# A Minibinder at the Surface of an HTH Domain

## The starting interface

The starting design was a helical minibinder of 78 residues, which rested its second, third and fourth helices against an HTH cro/C1-type domain-containing protein.

The binder began as: SMTEAEAKAKLISLVEKYGANDPEIVEMIKKVVDQAKEFSEEEVAKAVYYMLMGAGDLSEENLDELAEVLEEFAKLAQ

Its target was: MNIKNQTQDRQQILIDLYMQYLLNEITLGQLLAYLRKNILSMSQEQYANLVGISRRTLTDIEQDKGKLTQSVLDKVFKPLGLKAGLVPTHEHIVKKIIKPLE

Computed backbone of the complex, before any changes:
């Protein structure tokens, strides 16, 4: 097993999915579900237990339902290395932020 | 040559060492380790490495040490 190479692959998965989220190609709930499955390989039940919420609450979050506080967002994204924060509304601003240097 | 209990204890000690600045992530990692019966040891090792890398300001040397211990833990699945 080469844990460091597999971690580089997981970091790239995070970058790609987060970029899709920033560009409004996926929702916050879809981002959480995709990262849970692809980085940690956990079921909803396993992940809910990990982060200390009910499975129903996790399902609601992943379906973009219910009210989310910053505290809940920080808790559910903590194992994935993300926290609650502000995203620019306009896509062209997002693109200027994430544009690679050339 | 190392037993599962010995490998788990070594892993927990390292997790507490490297996660000392983030008790919440340490507790989450302990939950992952305790769920090893539901995950393969390989999947546990991958999850722990990813979570600790994000939690602390780990040097490359510390990351190498962590990887060695986790790969020993993962070998118990074989």
């Amino acid at each position: 097993m080469n844990i460091k190479n597999q971690t580089q692959d997981r970091q790239q998965i995070l970058i790609d999915l987060y970029m899709q989220y920033l560009l409004n190609e996926i929702t916050l709930g879809q981002l959480l579900a995709y990262l849970r499955k692809n980085i940690l390989s956990m079921s909803q039940e396993q992940y809910a237990n990990l982060v200390g919420i009910s499975r129903r609450t996790l399902t609601d979050i992943e379906q973009d339902k219910g009210k989310l506080t910053q505290s809940v967002l920080d808790k559910v994204f903590k194992p994935l290395g993300l926290k609650a924060g502000l995203v620019p509304t306009h896509e062209h601003i997002v693109k200027k932020i994430i544009k690679p240097l050339e | 040559s190392m037993t599962e209990a010995e490998a788990k204890a070594k892993l927990i000690s390292l997790v507490e060492k490297y996660g000392a600045n983030d008790p919440e992530i340490v507790e989450m990692i302990k939950k992952v380790v305790d769920q090893a019966k539901e995950f393969s040891e390989e999947e546990v090792a991958k999850a722990v490495y990813y979570m600790l890398m994000g939690a602390g300001d780990l040097s490359e040397e510390n990351l190498d040490e962590l990887a060695e211990v986790l790969e020993e833990f993962a070998k118990l699945a074989q």

Every structure and every effect on binding here was computed, not measured.

On binder helix 2, Ile25 lay against target Lys78, while Met28 covered target Leu50, Val51, Lys78 and Pro79. Helix 3 ran along the target's N-terminal helix and set Tyr50 among target Arg10, Ile39 and Leu80. From helix 4, Glu60 and Asp64 formed salt bridges with target Lys4.

Each trial made a substitution in the parent, meaning the best design up to that point, and was judged against it.

## Helix 3 beside target Arg10

The first trial, K46Q, made predicted binding stronger. The binder's lysine had touched target Met1, Gln6 and Arg10, bringing its positive charge close to the arginine's. Glutamine kept those neighbours and still hydrogen-bonded to Gln6 and Arg10, so the likely benefit was relief from charge repulsion. This variant became the parent.

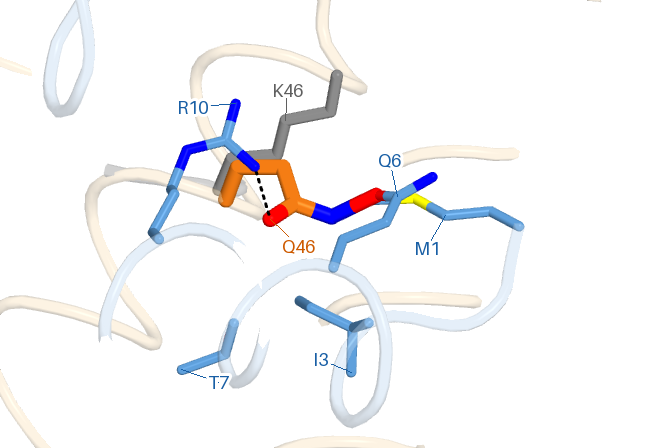
K46Q, with the old side chain in gray, the new one in orange, and target Met1, Ile3, Gln6, Thr7 and Arg10 in blue. Here and below, any dashes link polar atoms that lie close in one sampled model; the discussion ignores those that don't recur across predictions.

## Helix 2 against target Lys78

Trial 2, I25D, brought a large predicted loss. Where the binder's isoleucine had rested against target Lys78, aspartate formed a salt bridge, and elsewhere binder Glu60 lost its bridge to target Lys4. Much of a lysine side chain is hydrocarbon, and an ion pair was probably poor compensation for nonpolar packing against it.

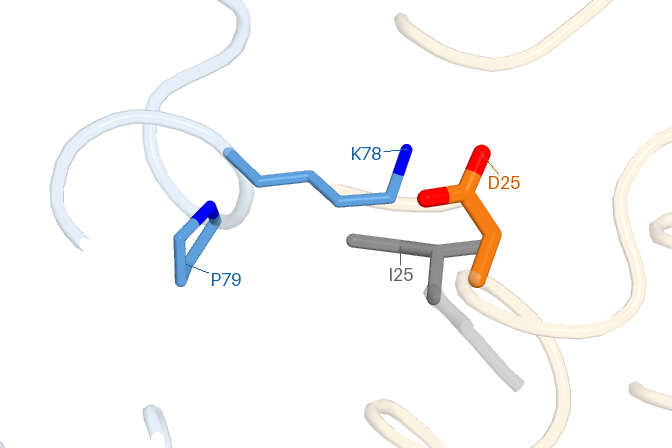
I25D beside target Lys78 and Pro79.

With I25E, in trial 3, the modelled interaction also got much weaker. The longer acid only grazed target Lys78, and the bridge from binder Glu60 to target Lys4 again disappeared. Extra reach apparently could not make a charged group substitute for isoleucine, and the parent kept Ile25.

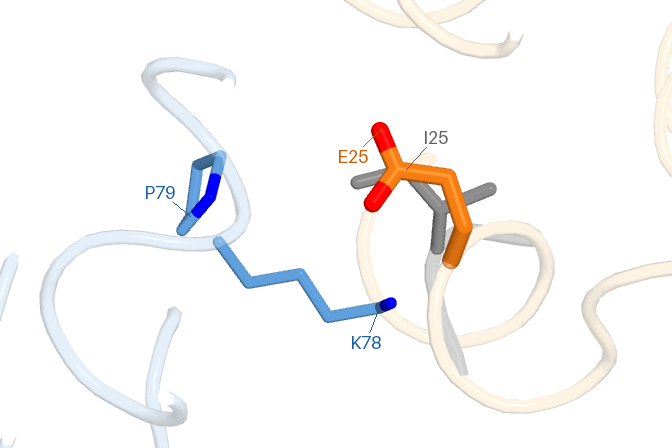
I25E, shown with target Lys78 and Pro79.

## Along helices 2 and 3

Y49I, in trial 4, left predicted binding about the same. On binder helix 3, isoleucine lay against target Ile3 and Thr7 just as tyrosine had, while nearby contacts reshuffled. The aromatic ring thus seemed dispensable, but with nothing gained, Tyr49 stayed.

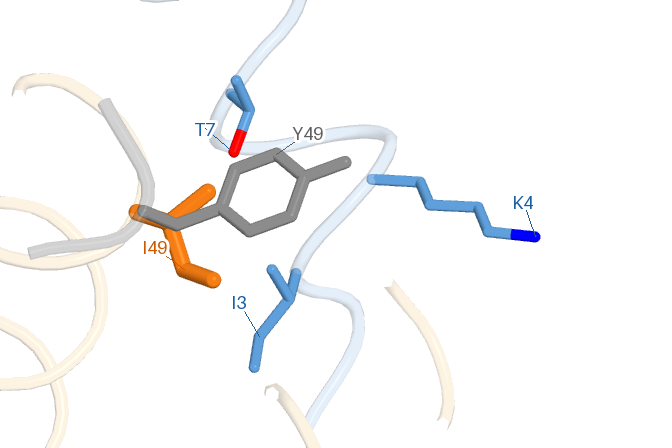
Y49I facing target Ile3, Lys4 and Thr7.

Trial 5 introduced Q35N and gave a better predicted binder. Both amides, on binder helix 2, made only glancing contact with target Asn49. Elsewhere, the backbone of binder Glu38 gained a hydrogen bond to target Gln46, and binder Glu42 lost contact with target Met1. These contacts did not clearly explain the result. Asn35 was carried forward alongside K46Q.

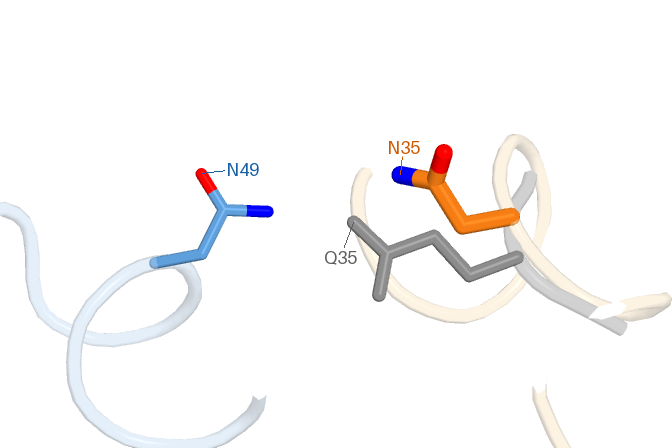
Q35N near target Asn49.

In trial 6, Y50F made no appreciable difference to predicted binding. Phenylalanine preserved the binder tyrosine's contacts with target Arg10, Ile39 and Leu80, and also reached target Gln11. That suggested the hydroxyl contributed little in this largely nonpolar spot. The parent retained Tyr50.

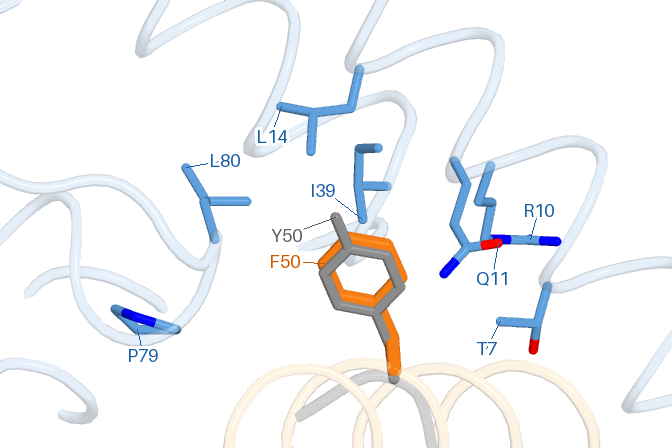
Y50F among target Arg10, Gln11, Ile39, Leu80 and their neighbours.

A47Q, the seventh trial, produced a predicted gain. The small alanine on binder helix 3 had scarcely reached target Leu40 and Met42. Glutamine settled against both and hydrogen-bonded to the backbone of Leu40. It plausibly helped by filling unused space while giving its amide a polar partner, and Gln47 joined the parent.

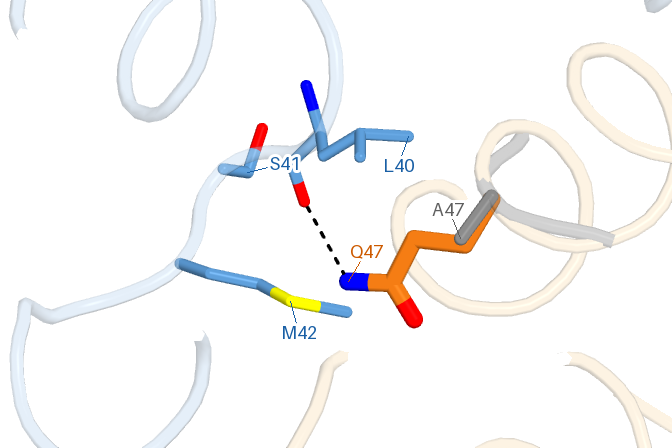
A47Q next to target Leu40, Ser41 and Met42.

## Around the target's N-terminal helix

Predicted binding held steady with E60D in trial 8. Shortening this acid on binder helix 4 reduced its salt bridge with target Lys4 to a marginal contact. The bridge seemed to matter little, perhaps because binder Asp64 paired with the same lysine. Its loss was therefore unlikely to explain the I25D and I25E results. Glu60 remained.

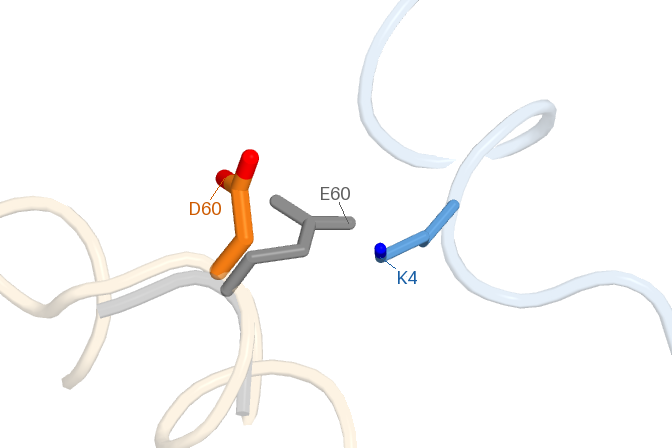
E60D opposite target Lys4.

Trial 9, the reversal Q46K, yielded a poorer predicted binder. In this parent, binder Gln46 had hydrogen-bonded to the backbone of target Ile3 and Thr7, and to the Thr7 side chain. Lysine bonded to target Gln6 instead and put a positive charge back beside target Arg10. A new salt bridge from binder Glu43 to that arginine did not make up the difference. Repulsion again fitted the outcome, and glutamine was kept.

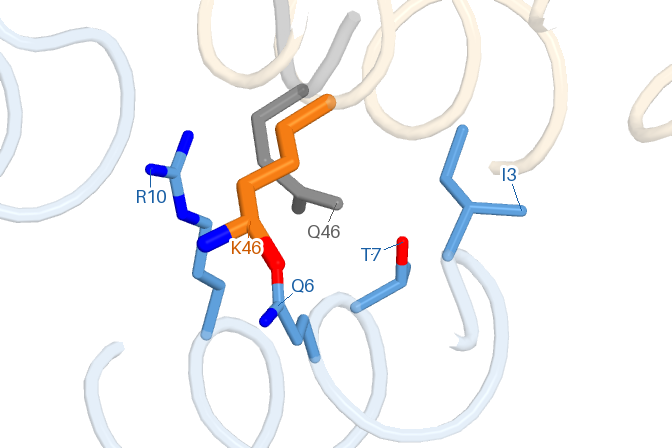
Q46K with target Ile3, Gln6, Thr7 and Arg10.

After M53V, in trial 10, the modelled interaction was essentially unchanged. The methionine on binder helix 3 had stretched across target Thr7 and Gln11, whereas the shorter valine merely brushed Gln11. Nonpolar contact with these polar residues was apparently worth little. The substitution was not adopted.

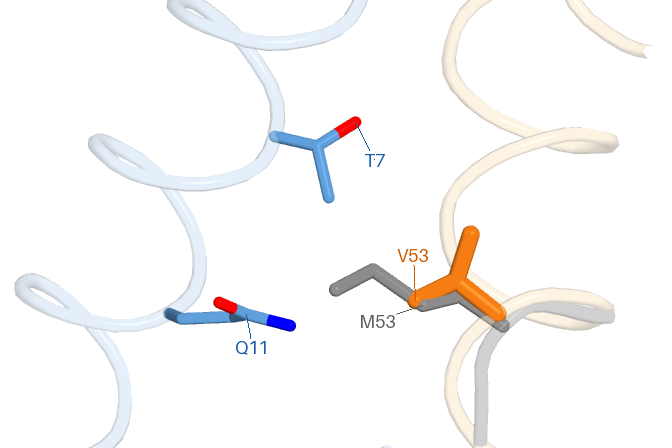
M53V alongside target Thr7 and Gln11.

Y50T came in trial 11, and predicted binding was weaker. The binder's ring had spanned target Arg10, Ile39 and Leu80, but threonine met only target Leu40. Binder Gln46 also lost its hydrogen bonds to the target backbone. Taken with the neutral phenylalanine result, this pointed to the bulky ring as the useful part of Tyr50, which stayed in place.

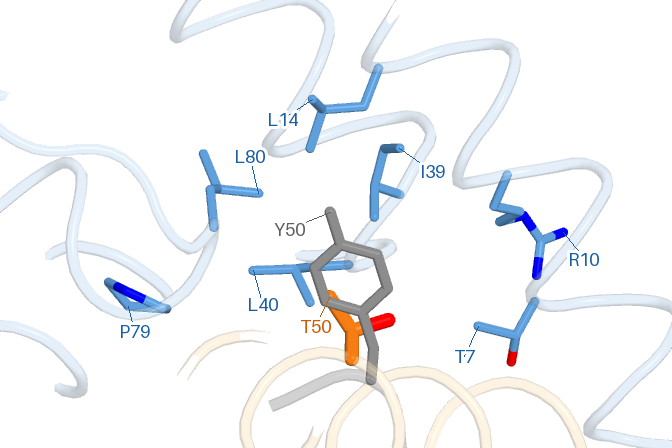
Y50T amid target residues including Arg10, Ile39, Leu40 and Leu80.

## Near target Lys78 and Lys4

Trial 12, I25R, resulted in a predicted loss. The binder's arginine still leaned on target Lys78 and added a hydrogen bond to its backbone, though binder Gln46 lost its bonds to the backbone of target Ile3 and Thr7. The position seemed to prefer a nonpolar side chain to either charge. Arginine's long stem may have preserved enough packing to cost less than the acids had. Ile25 was retained.

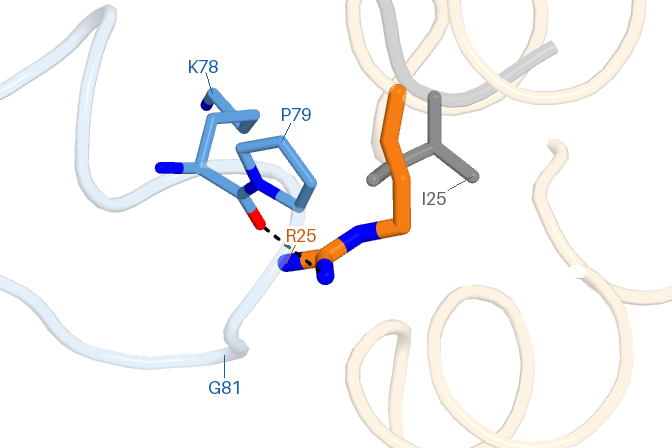
I25R by target Lys78, Pro79 and Gly81.

L63G, in trial 13, was neutral for predicted binding. Neither leucine nor glycine at this position on binder helix 4 made more than slight contact with target Lys4, so there was probably little to lose at the interface. Contacts gained elsewhere, such as binder Ala67 with target Ile3, brought no net benefit, and Leu63 stayed.

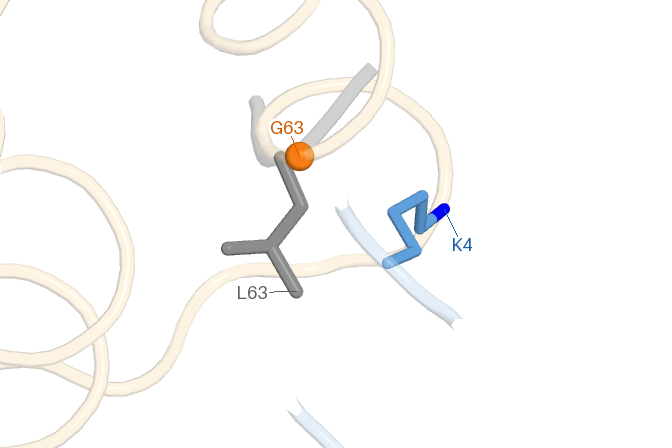
L63G near target Lys4.

In trial 14, M28W gave a predicted binder on a par with the parent. On binder helix 2, tryptophan kept methionine's contacts with target Leu50, Lys78 and Pro79, lost target Val51, and hydrogen-bonded to the Leu50 backbone. The patch appeared to accept a larger hydrophobic group without rewarding it, and Met28 remained.

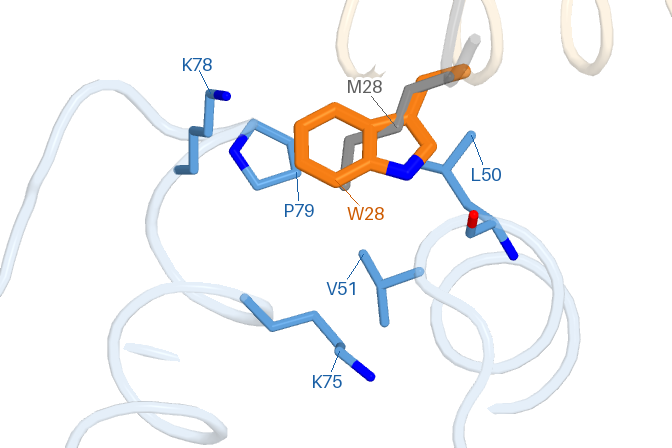
M28W against target Leu50, Val51, Lys75, Lys78 and Pro79.

## Helix 3 across target Ile3 to Gln11

Trial 15 tested M53H, with little change in predicted binding. Histidine exchanged the binder methionine's packing against target Thr7 and Gln11 for a hydrogen bond to Gln11, while binder Glu38 and Gln46 lost some hydrogen bonding. As with valine, the position looked tolerant. The parent kept Met53.

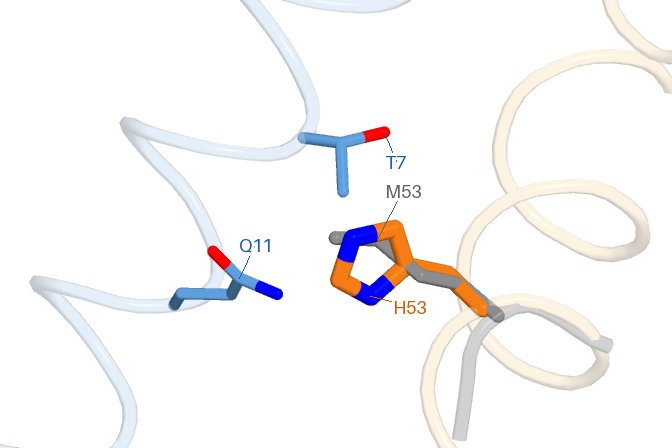
M53H facing target Thr7 and Gln11.

With Q46I, in trial 16, the modelled interaction stayed about as strong. Isoleucine could not make the binder glutamine's side-chain hydrogen bonds, but it nestled against target Ile3, Gln6 and Arg10. Since polar and nonpolar residues did equally well here, avoiding lysine's positive charge probably mattered more than any particular hydrogen bond. The parent was left as it was.

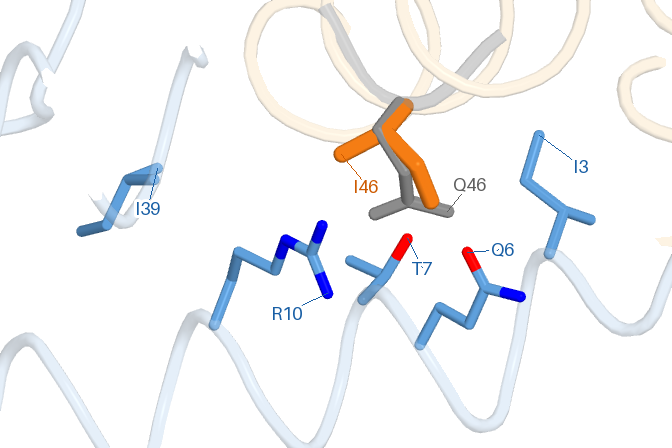
Q46I surrounded by target Ile3, Gln6, Thr7, Arg10 and Ile39.

## The whole interface

The best design overall was Q35N/K46Q/A47Q, a far better predicted binder than the start, with a confidently modelled interface.

Its sequence was: SMTEAEAKAKLISLVEKYGANDPEIVEMIKKVVDNAKEFSEEEVAQQVYYMLMGAGDLSEENLDELAEVLEEFAKLAQ

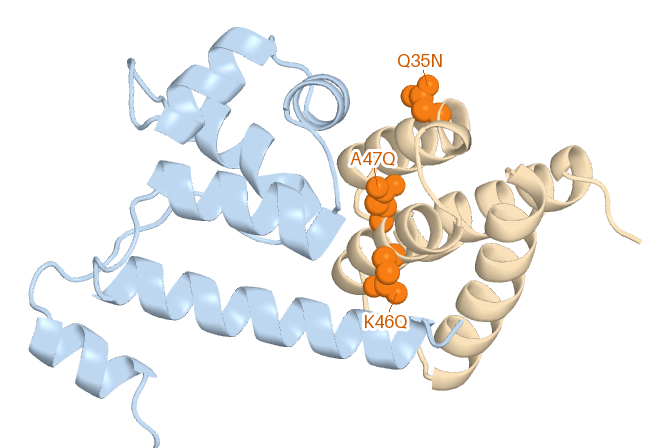
The final complex, with the target in pale blue, the binder in pale orange, and the Q35N/K46Q/A47Q side chains as orange spheres.

So what did this target want from a binder? On helix 3, the predictions favored an uncharged residue at position 46 beside target Arg10, either glutamine or isoleucine. They favored glutamine over alanine at 47, where it reached target Leu40 and Met42, and an aromatic ring at 50, against target Arg10, Ile39 and Leu80. On helix 2, they favored nonpolar isoleucine at 25 against target Lys78 and, for unclear reasons, asparagine at 35.

Binder positions 28, 49, 53, 60 and 63 tolerated the substitutions tried, and a new hydrogen bond or salt bridge was no guarantee of a predicted gain. The choices to avoid, by these predictions, were lysine at binder position 46, a small side chain such as threonine at 50, and a charge at 25, above all a negative one.